The target was a peptidase S24/S26A/S26B/S26C domain-containing protein from Sphingomonas.

Target sequence: MAAEQLDLVGIQQIDLAYGMGATFADGPVESELLRFPRSWVQAITSSPPALLTWASGRGDSMAPTIHDGDIVLLDRSQRQILEQDALWAFTVGDLGAIKRLRVKGDRVVILSDNPSVPPDEEPANEVNIVARVIFIGRRT

Starting minibinder: MKLIKLSHEEFVEVFKAFKKFDGSFVIKGSGALFHFSEDDIYIDYDKLSEEMQKTHDKVIEKVNQ

Structure prediction before any mutation:
């Protein structure tokens, strides 16, 4: 068994605590990086760390899948819906959100996992896909 | 909640094995399966389906043989 000597990689973190503002931040984006072992990041994705973003938000619209205080890993190299009902970070106008998206013709259905939040729908050309959610974790 | 600490190798191999459950990390109702604390990672074992628990257990056994 080889001893594992982990190299750390920095990944951008943004704060979504004030709702989904433009580009997933309200106000200036903190340049703080979360450091993770490179091997952990590589197990999750082959995407370059520069195209990854940790995000956390407030609220319960995606409960129980994403709880208030959870962190999610966003992969900005994936911007095309190739699987229905996957979780995406996206914007409509200046407002960003993390929701499940389903393509229905030239429209996108926006689904919240919390059953008390009704579905929404937008023309596909008004939905700007920013990143796919590829991992959900809880930071202690 | 039953948090089990994973070594770096254990996390890598468990996560790789869990890719066959691709939606499991973001499926409805599962919530966060992994918790992070400083340099440590934990899996919330009780949130795993029976099939995922079996896979986790097999991977841990293999990594530590």
């Amino acid at each position: 068994m080889a001893a594992e000597q982990l190299d750390l990689v920095g990944i951008q973190q943004i704060d979504l605590a004030y709702g989904m503002g433009a580009t997933f931040a309200d106000g200036p984006v903190e340049s703080e990086l979360l450091r993770f072992p490179r091997s952990w990041v590589q197990a999750i994705t082959s995407s370059p760390p520069a195209l990854l973003t940790w995000a956390s938000g407030r609220g319960d619209s995606m409960a129980p899948t994403i709880h208030d205080g959870d962190i999610v890993l966003l992969d900005r190299s994936q911007r095309q819906i190739l699987e229905q009902d996957a979780l995406w970070a996206f914007t409509v106008g200046d407002l960003g959100a993390i929701k499940r998206l389903r393509v229905k013709g030239d429209r996108v259905v926006i689904l919240s996992d919390n059953p008390s939040v009704p579905p929404d729908e937008e023309p596909a050309n008004e939905v700007n896909i920013v990143a796919r959610v590829i991992f959900i974790g809880r930071r202690t | 909640m039953k948090l089990i600490k994973l070594s770096h190798e254990e996390f890598v191999e468990v996560f790789k094995a869990f890719k066959k459950f691709d939606g499991s990390f973001v499926i409805k109702g599962s919530g966060a399966l992994f918790h992070f604390s400083e340099d440590d990672i934990y899996i919330d074992y009780d949130k795993l389906s029976e099939e995922m628990q079996k896979t986790h257990d097999k991977v841990i056994e293999k990594v530590n043989q």

All structures and binding effects described here were computed, and none was measured.

## Trial 1: F15→M/H35→Y

F15, in the binder's first helix, packed against target A43, I44 and F135, while H35, in its second strand, lay against target R138. Together, the edits were predicted to diminish binding severely. The variant had no reliable placement on the target, so the loss could not be traced to a contact or to either edit. The starting design remained the parent sequence.

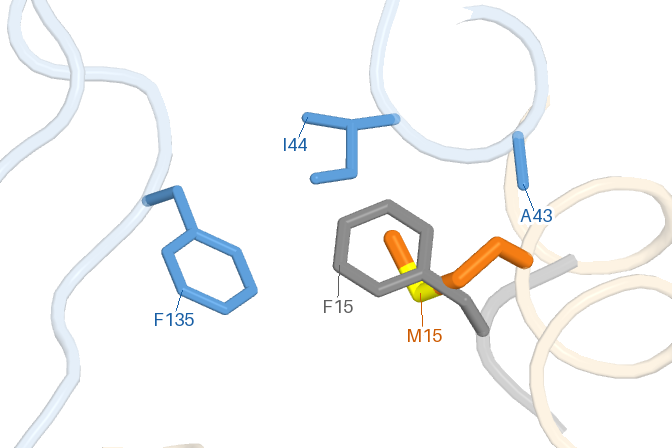
F15→M beside target A43, I44 and F135, with the old side chain in gray, the new one in orange and target residues in blue. Dashes in these pictures mark polar contacts in a single prediction; the text goes by what most predictions agree on, which may be fewer bonds.

## Trial 2: F11→M/A32→Y

Binder F11, in the first helix, touched the target's aromatic W40 and F135, and loop residue A32 sat against target I136, G137 and R138. The predicted effect was strongly negative, and the pair was dropped. No dependable binding mode emerged. Losing a ring at 11 or crowding the target at 32 could each have been responsible.

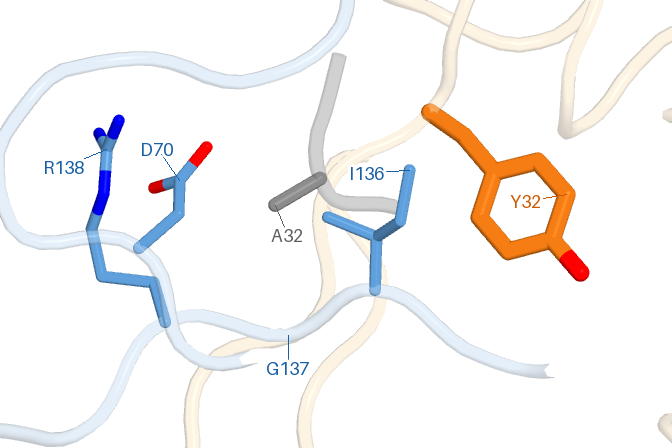
A32→Y overlaid on the parent's pose, with target D70, I136, G137 and R138.

## Trial 3: H8→W/G29→L

H8, in the binder's first helix, contacted target E4 and W40, and the backbone of loop residue G29 hydrogen-bonded to target T65. Predicted affinity decreased sharply, leaving the parent sequence in place. The modelled complex was too uncertain to interpret. Leucine may have distorted a loop suited to glycine, or tryptophan may have been too bulky.

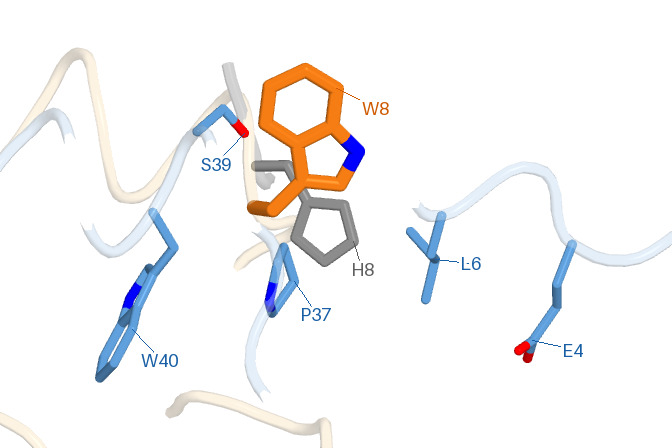
H8→W near target E4, P37, S39 and W40.

## Trial 4: K28→A

K28, in a binder loop, rested against target D113. This single edit was predicted to impair binding greatly and was discarded. The binder's position became uncertain. Lysine's reach and positive charge probably suited the acidic D113, and alanine offered neither.

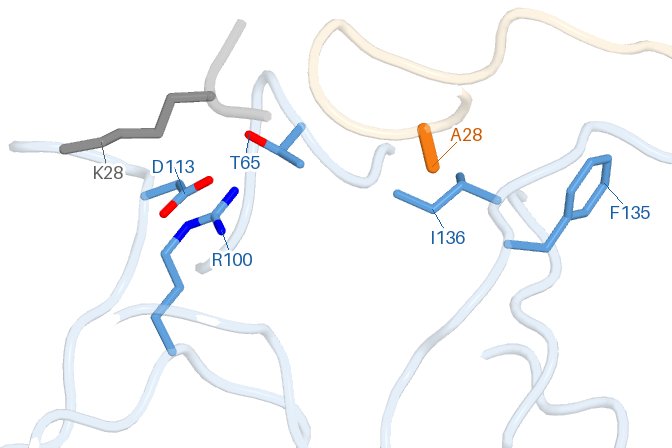
K28→A superimposed on the parent's pose, near target T65, R100 and D113.

## Trial 5: F15→V

The ring of binder F15 reached from the helix to target A43, I44 and F135. Valine was predicted to improve binding, and it entered the parent sequence.

V15 still touched target A43 and I44, but no longer F135. Elsewhere, binder H8 gained contact with target P37 and a hydrogen bond to W40, binder K19 reached target I44, and binder F36 lost target I71. A compact hydrophobic side chain may have let the helix settle more favorably, outweighing the lost aromatic contact.

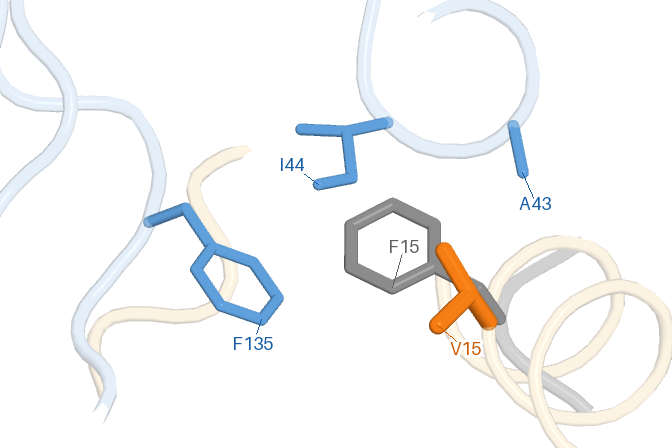
F15→V with target A43, I44 and F135.

## Trial 6: A32→G

The binder's A32 nestled against the target strand at I136, G137 and R138. Removing its methyl group was predicted to diminish binding, so alanine stayed. G32 only grazed target T65, I136 and R138; binder H8 also lost target P37, and binder F36 lost target W40. The methyl likely filled a small space, and glycine's flexibility may have loosened the loop.

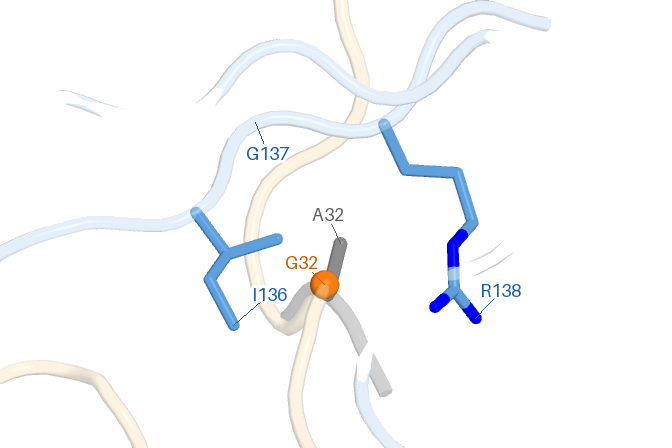
A32→G alongside target I136, G137 and R138.

## Trial 7: F34→L

F34, in the binder's second strand, packed against target F135 and shared a backbone hydrogen bond with target R138. Predicted affinity decreased steeply, and the edit was rejected. L34 kept both interactions, but binder G29 lost its hydrogen bond to target T65, and binder A32 lost target G137. Leucine may have matched F135 less well than a flat aromatic ring did.

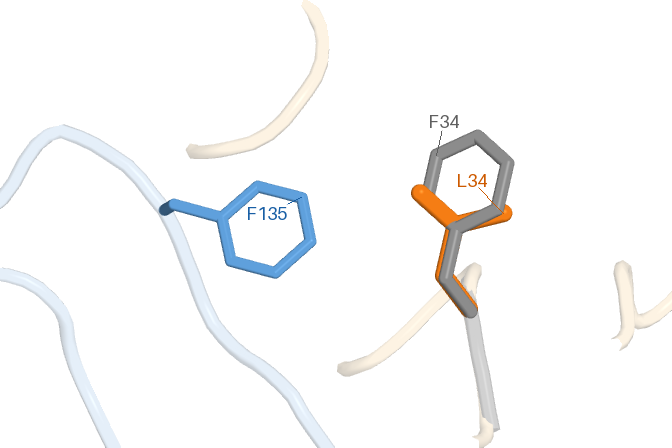
F34→L next to target F135.

## Trial 8: F36→Y

Binder F36, in the second strand, touched target W40, F135 and G137, while its backbone hydrogen-bonded to target R138 and T140. The predicted effect was roughly neutral, and the parent sequence kept phenylalanine. Y36 preserved the backbone pairing but packed against target I71, G137, R138 and R139, and binder Y42 picked up target T140. The new packing seemed to offset what was lost.

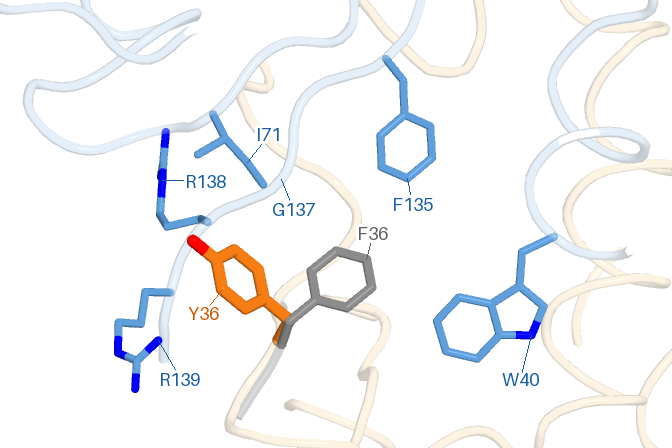
Binder F36→Y among target W40, I71, F135, G137, R138 and R139.

## Trial 9: F11→Y

From the binder's helix, F11 met target W40 and F135. Adding a hydroxyl was predicted to impair binding severely, and F11 was retained. No trustworthy arrangement of the complex was found. The hydroxyl may have lacked room or a hydrogen-bond partner among these hydrophobic rings, although the same substitution had been tolerated at binder position 36.

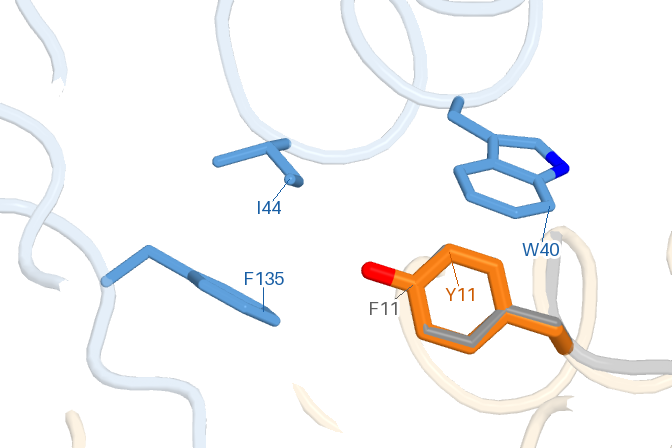
F11→Y placed on the parent's pose, with target W40, I44 and F135.

## Trial 10: A32→L/I41→K

Binder A32 contacted target I136 through R138, and I41, in the binder's third strand, leaned on target W40. The predicted effect was heavily negative, and neither edit was kept. The variant could not be placed with confidence. Extra bulk at 32 and a charge replacing a hydrophobic contact at 41 were both plausible causes.

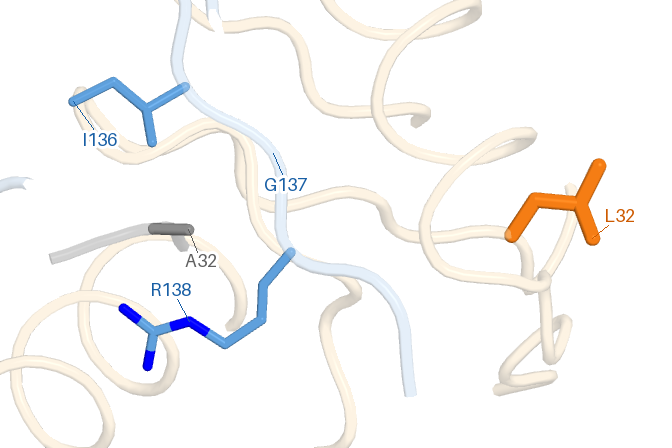
A32→L overlaid on the parent's pose beside target I136, G137 and R138.

## Trial 11: K47→R

K47, in a binder loop, lay close to target R138, another positive residue. Predicted affinity was essentially unchanged, so lysine stayed. R47 left a like charge near R138, presumably preserving any repulsion. Binder H8 lost its contact with target P37 and its hydrogen bond to W40 without evident net cost.

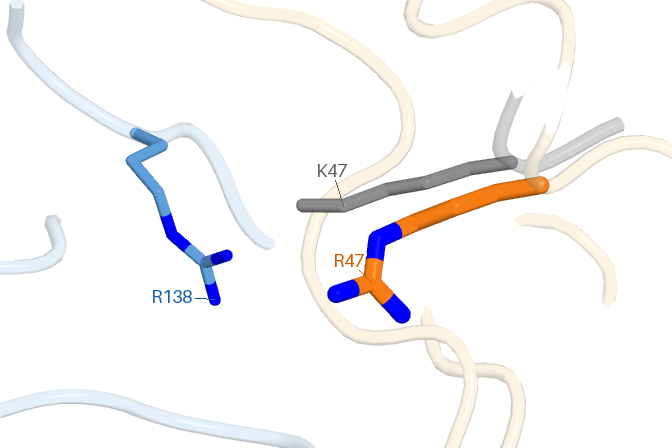
K47→R near target R138.

## Trial 12: K19→Q/S24→A

K19, in the binder's first helix, hydrogen-bonded to the backbone of target A43 and touched I44. Binder loop residue S24 only brushed target R132 through F135. The pair was predicted to boost binding, and both edits joined V15 in the parent sequence.

Q19 hydrogen-bonded to the backbones of both target A43 and I44. A24 made no persistent target contact, and binder H8 lost target P37. Glutamine's amide, which can donate and accept hydrogen bonds, may have suited the backbone at the end of this target helix. Alanine could also have helped by shaping the binder loop, so the gain belonged to the pair.

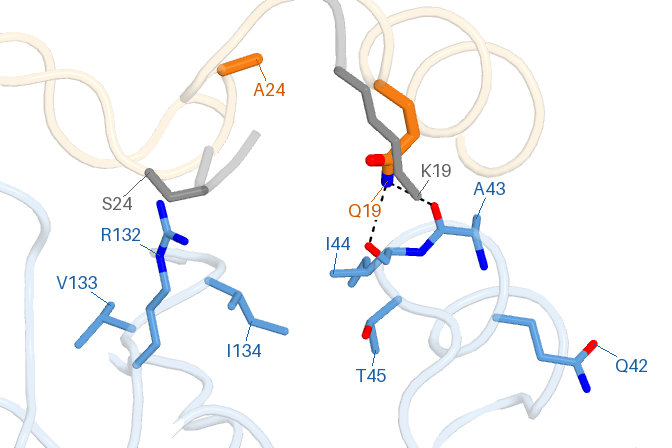
K19→Q/S24→A with target Q42 through T45 and R132 through I134.

## Trial 13: A32→E/F34→Y

Binder A32 lay against target I136, G137 and R138, while binder F34 touched target F135 and paired with the backbone of R138. Predicted affinity decreased greatly, and the parent sequence stood. There was no credible bound structure to inspect. Glutamate might have been too large or polar despite the nearby arginine, and the tyrosine hydroxyl might also have interfered.

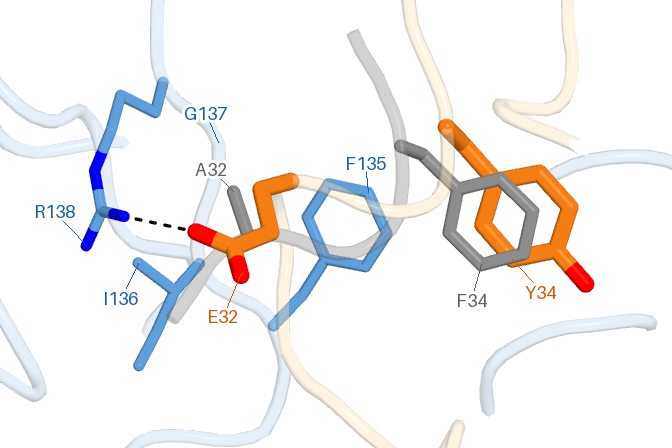
A32→E/F34→Y along target F135 through R138.

## Trial 14: F34→L

This edit recurred in the parent sequence carrying Q19 and A24, where binder F34 still engaged target F135 and the R138 backbone. It was again predicted to diminish binding sharply and was dropped. L34 held both interactions, and this time binder V12 lost target W40. Because the secondary losses differed from those in trial 7, the missing ring was the likelier common cause.

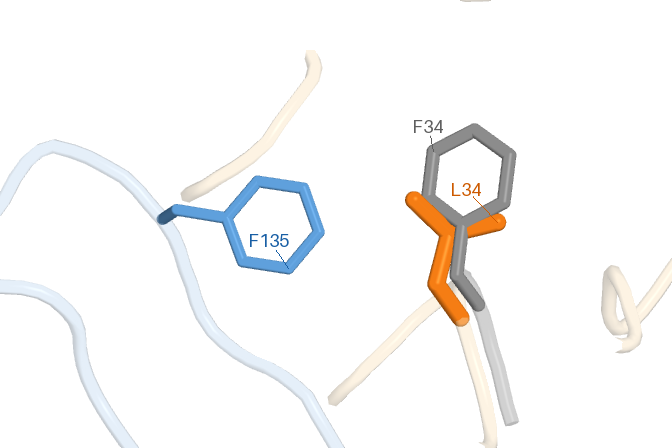
F34→L beside target F135.

## Trial 15: V12→H/I41→M

In the binder, helix residue V12 touched target S39 and W40, and strand residue I41 also met W40. The predicted effect was strongly negative, and both edits were discarded. The binding mode was unresolved. Both edits removed branched hydrophobic side chains from around W40, which may have spoiled the fit, but their effects could not be separated.

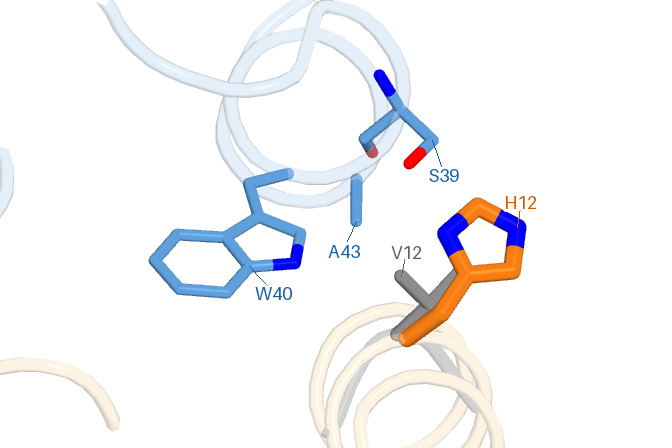
V12→H superimposed on the parent's pose, with target S39, W40 and A43.

## Trial 16: F25→I

F25, in a binder loop, packed against target F135 and formed a backbone-to-backbone hydrogen bond with target I136. Isoleucine was predicted to impair binding greatly and was not adopted. I25 still touched F135, but the hydrogen bond was gone. Branching close to the backbone may have pulled the loop out of alignment with the target strand.

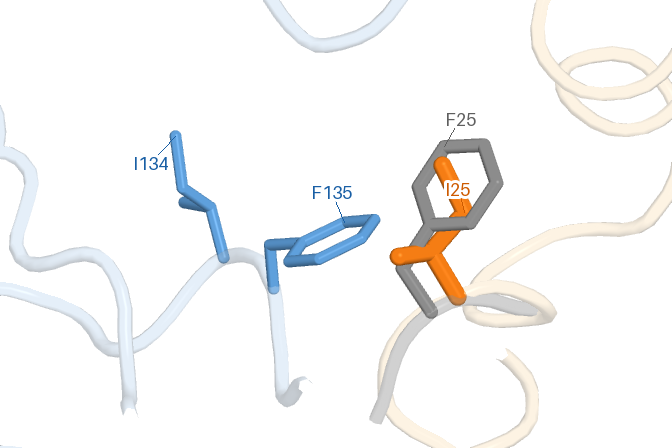
F25→I with target I134 and F135.

## Trial 17: F34→Y

Binder F34, which contacted target F135 and the backbone of R138, now became tyrosine with no accompanying edit. Predicted affinity decreased steeply, so phenylalanine remained. Y34 kept both interactions and binder F25 gained target I44, so the contacts did not explain the loss. Taken with the leucine results, this suggested a site suited to an aromatic ring without a polar tip.

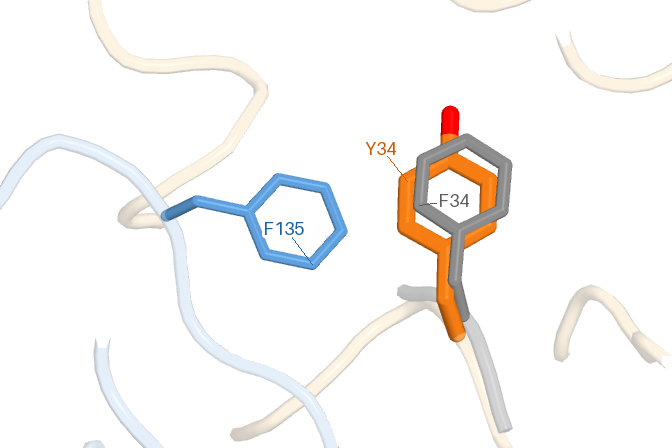
F34→Y next to target F135.

## Final design

The best design came from trial 12 and carried F15→V/K19→Q/S24→A. Together, these edits were predicted to improve binding greatly over the start, and the interface was modelled with confidence.

Final sequence: MKLIKLSHEEFVEVVKAFQKFDGAFVIKGSGALFHFSEDDIYIDYDKLSEEMQKTHDKVIEKVNQ

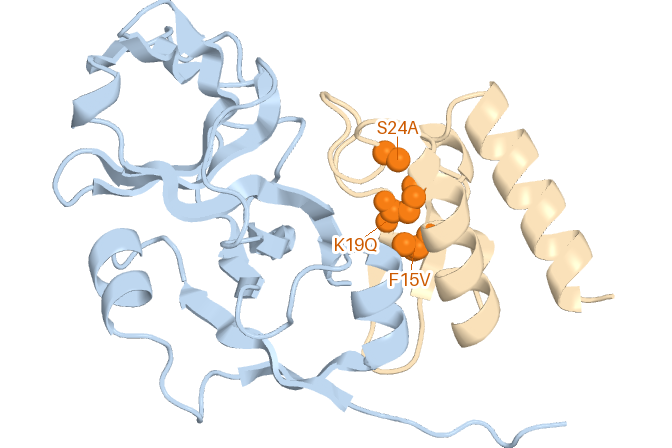
The final complex, with the target in pale blue, the binder in pale orange and side chains that differ from the start as orange spheres.

## What the predictions favored

The predictions favored a binder whose backbone followed the target from I136 to T140, with hydrogen bonds from binder positions 25, 34 and 36. Phenylalanine was preferred at 25 and 34, both against target F135, whereas 36 accepted phenylalanine or tyrosine. In the intervening binder loop, the favored design had lysine at 28 beside target D113, alanine at 32 against the strand, and glycine at 29 bonded to target T65, though that glycine was never changed alone.

On the target helix, W40 was covered by binder H8, F11, V12, F36 and I41, a mostly hydrophobic group. Target A43 and I44 favored compact valine over phenylalanine at binder 15, and their backbones accepted hydrogen bonding with glutamine at 19, whose predicted benefit was seen only alongside alanine at 24.

The single edits argued against tyrosine at binder 11 or 34, aliphatic replacements for the rings at 25 and 34, and trimming the side chains at 28 or 32. Larger residues at 8, 29 and 32, histidine at 12, methionine at 11 or 15, tyrosine at 35, and lysine or methionine at 41 appeared only in unfavorable pairs, so the case for avoiding each was less certain.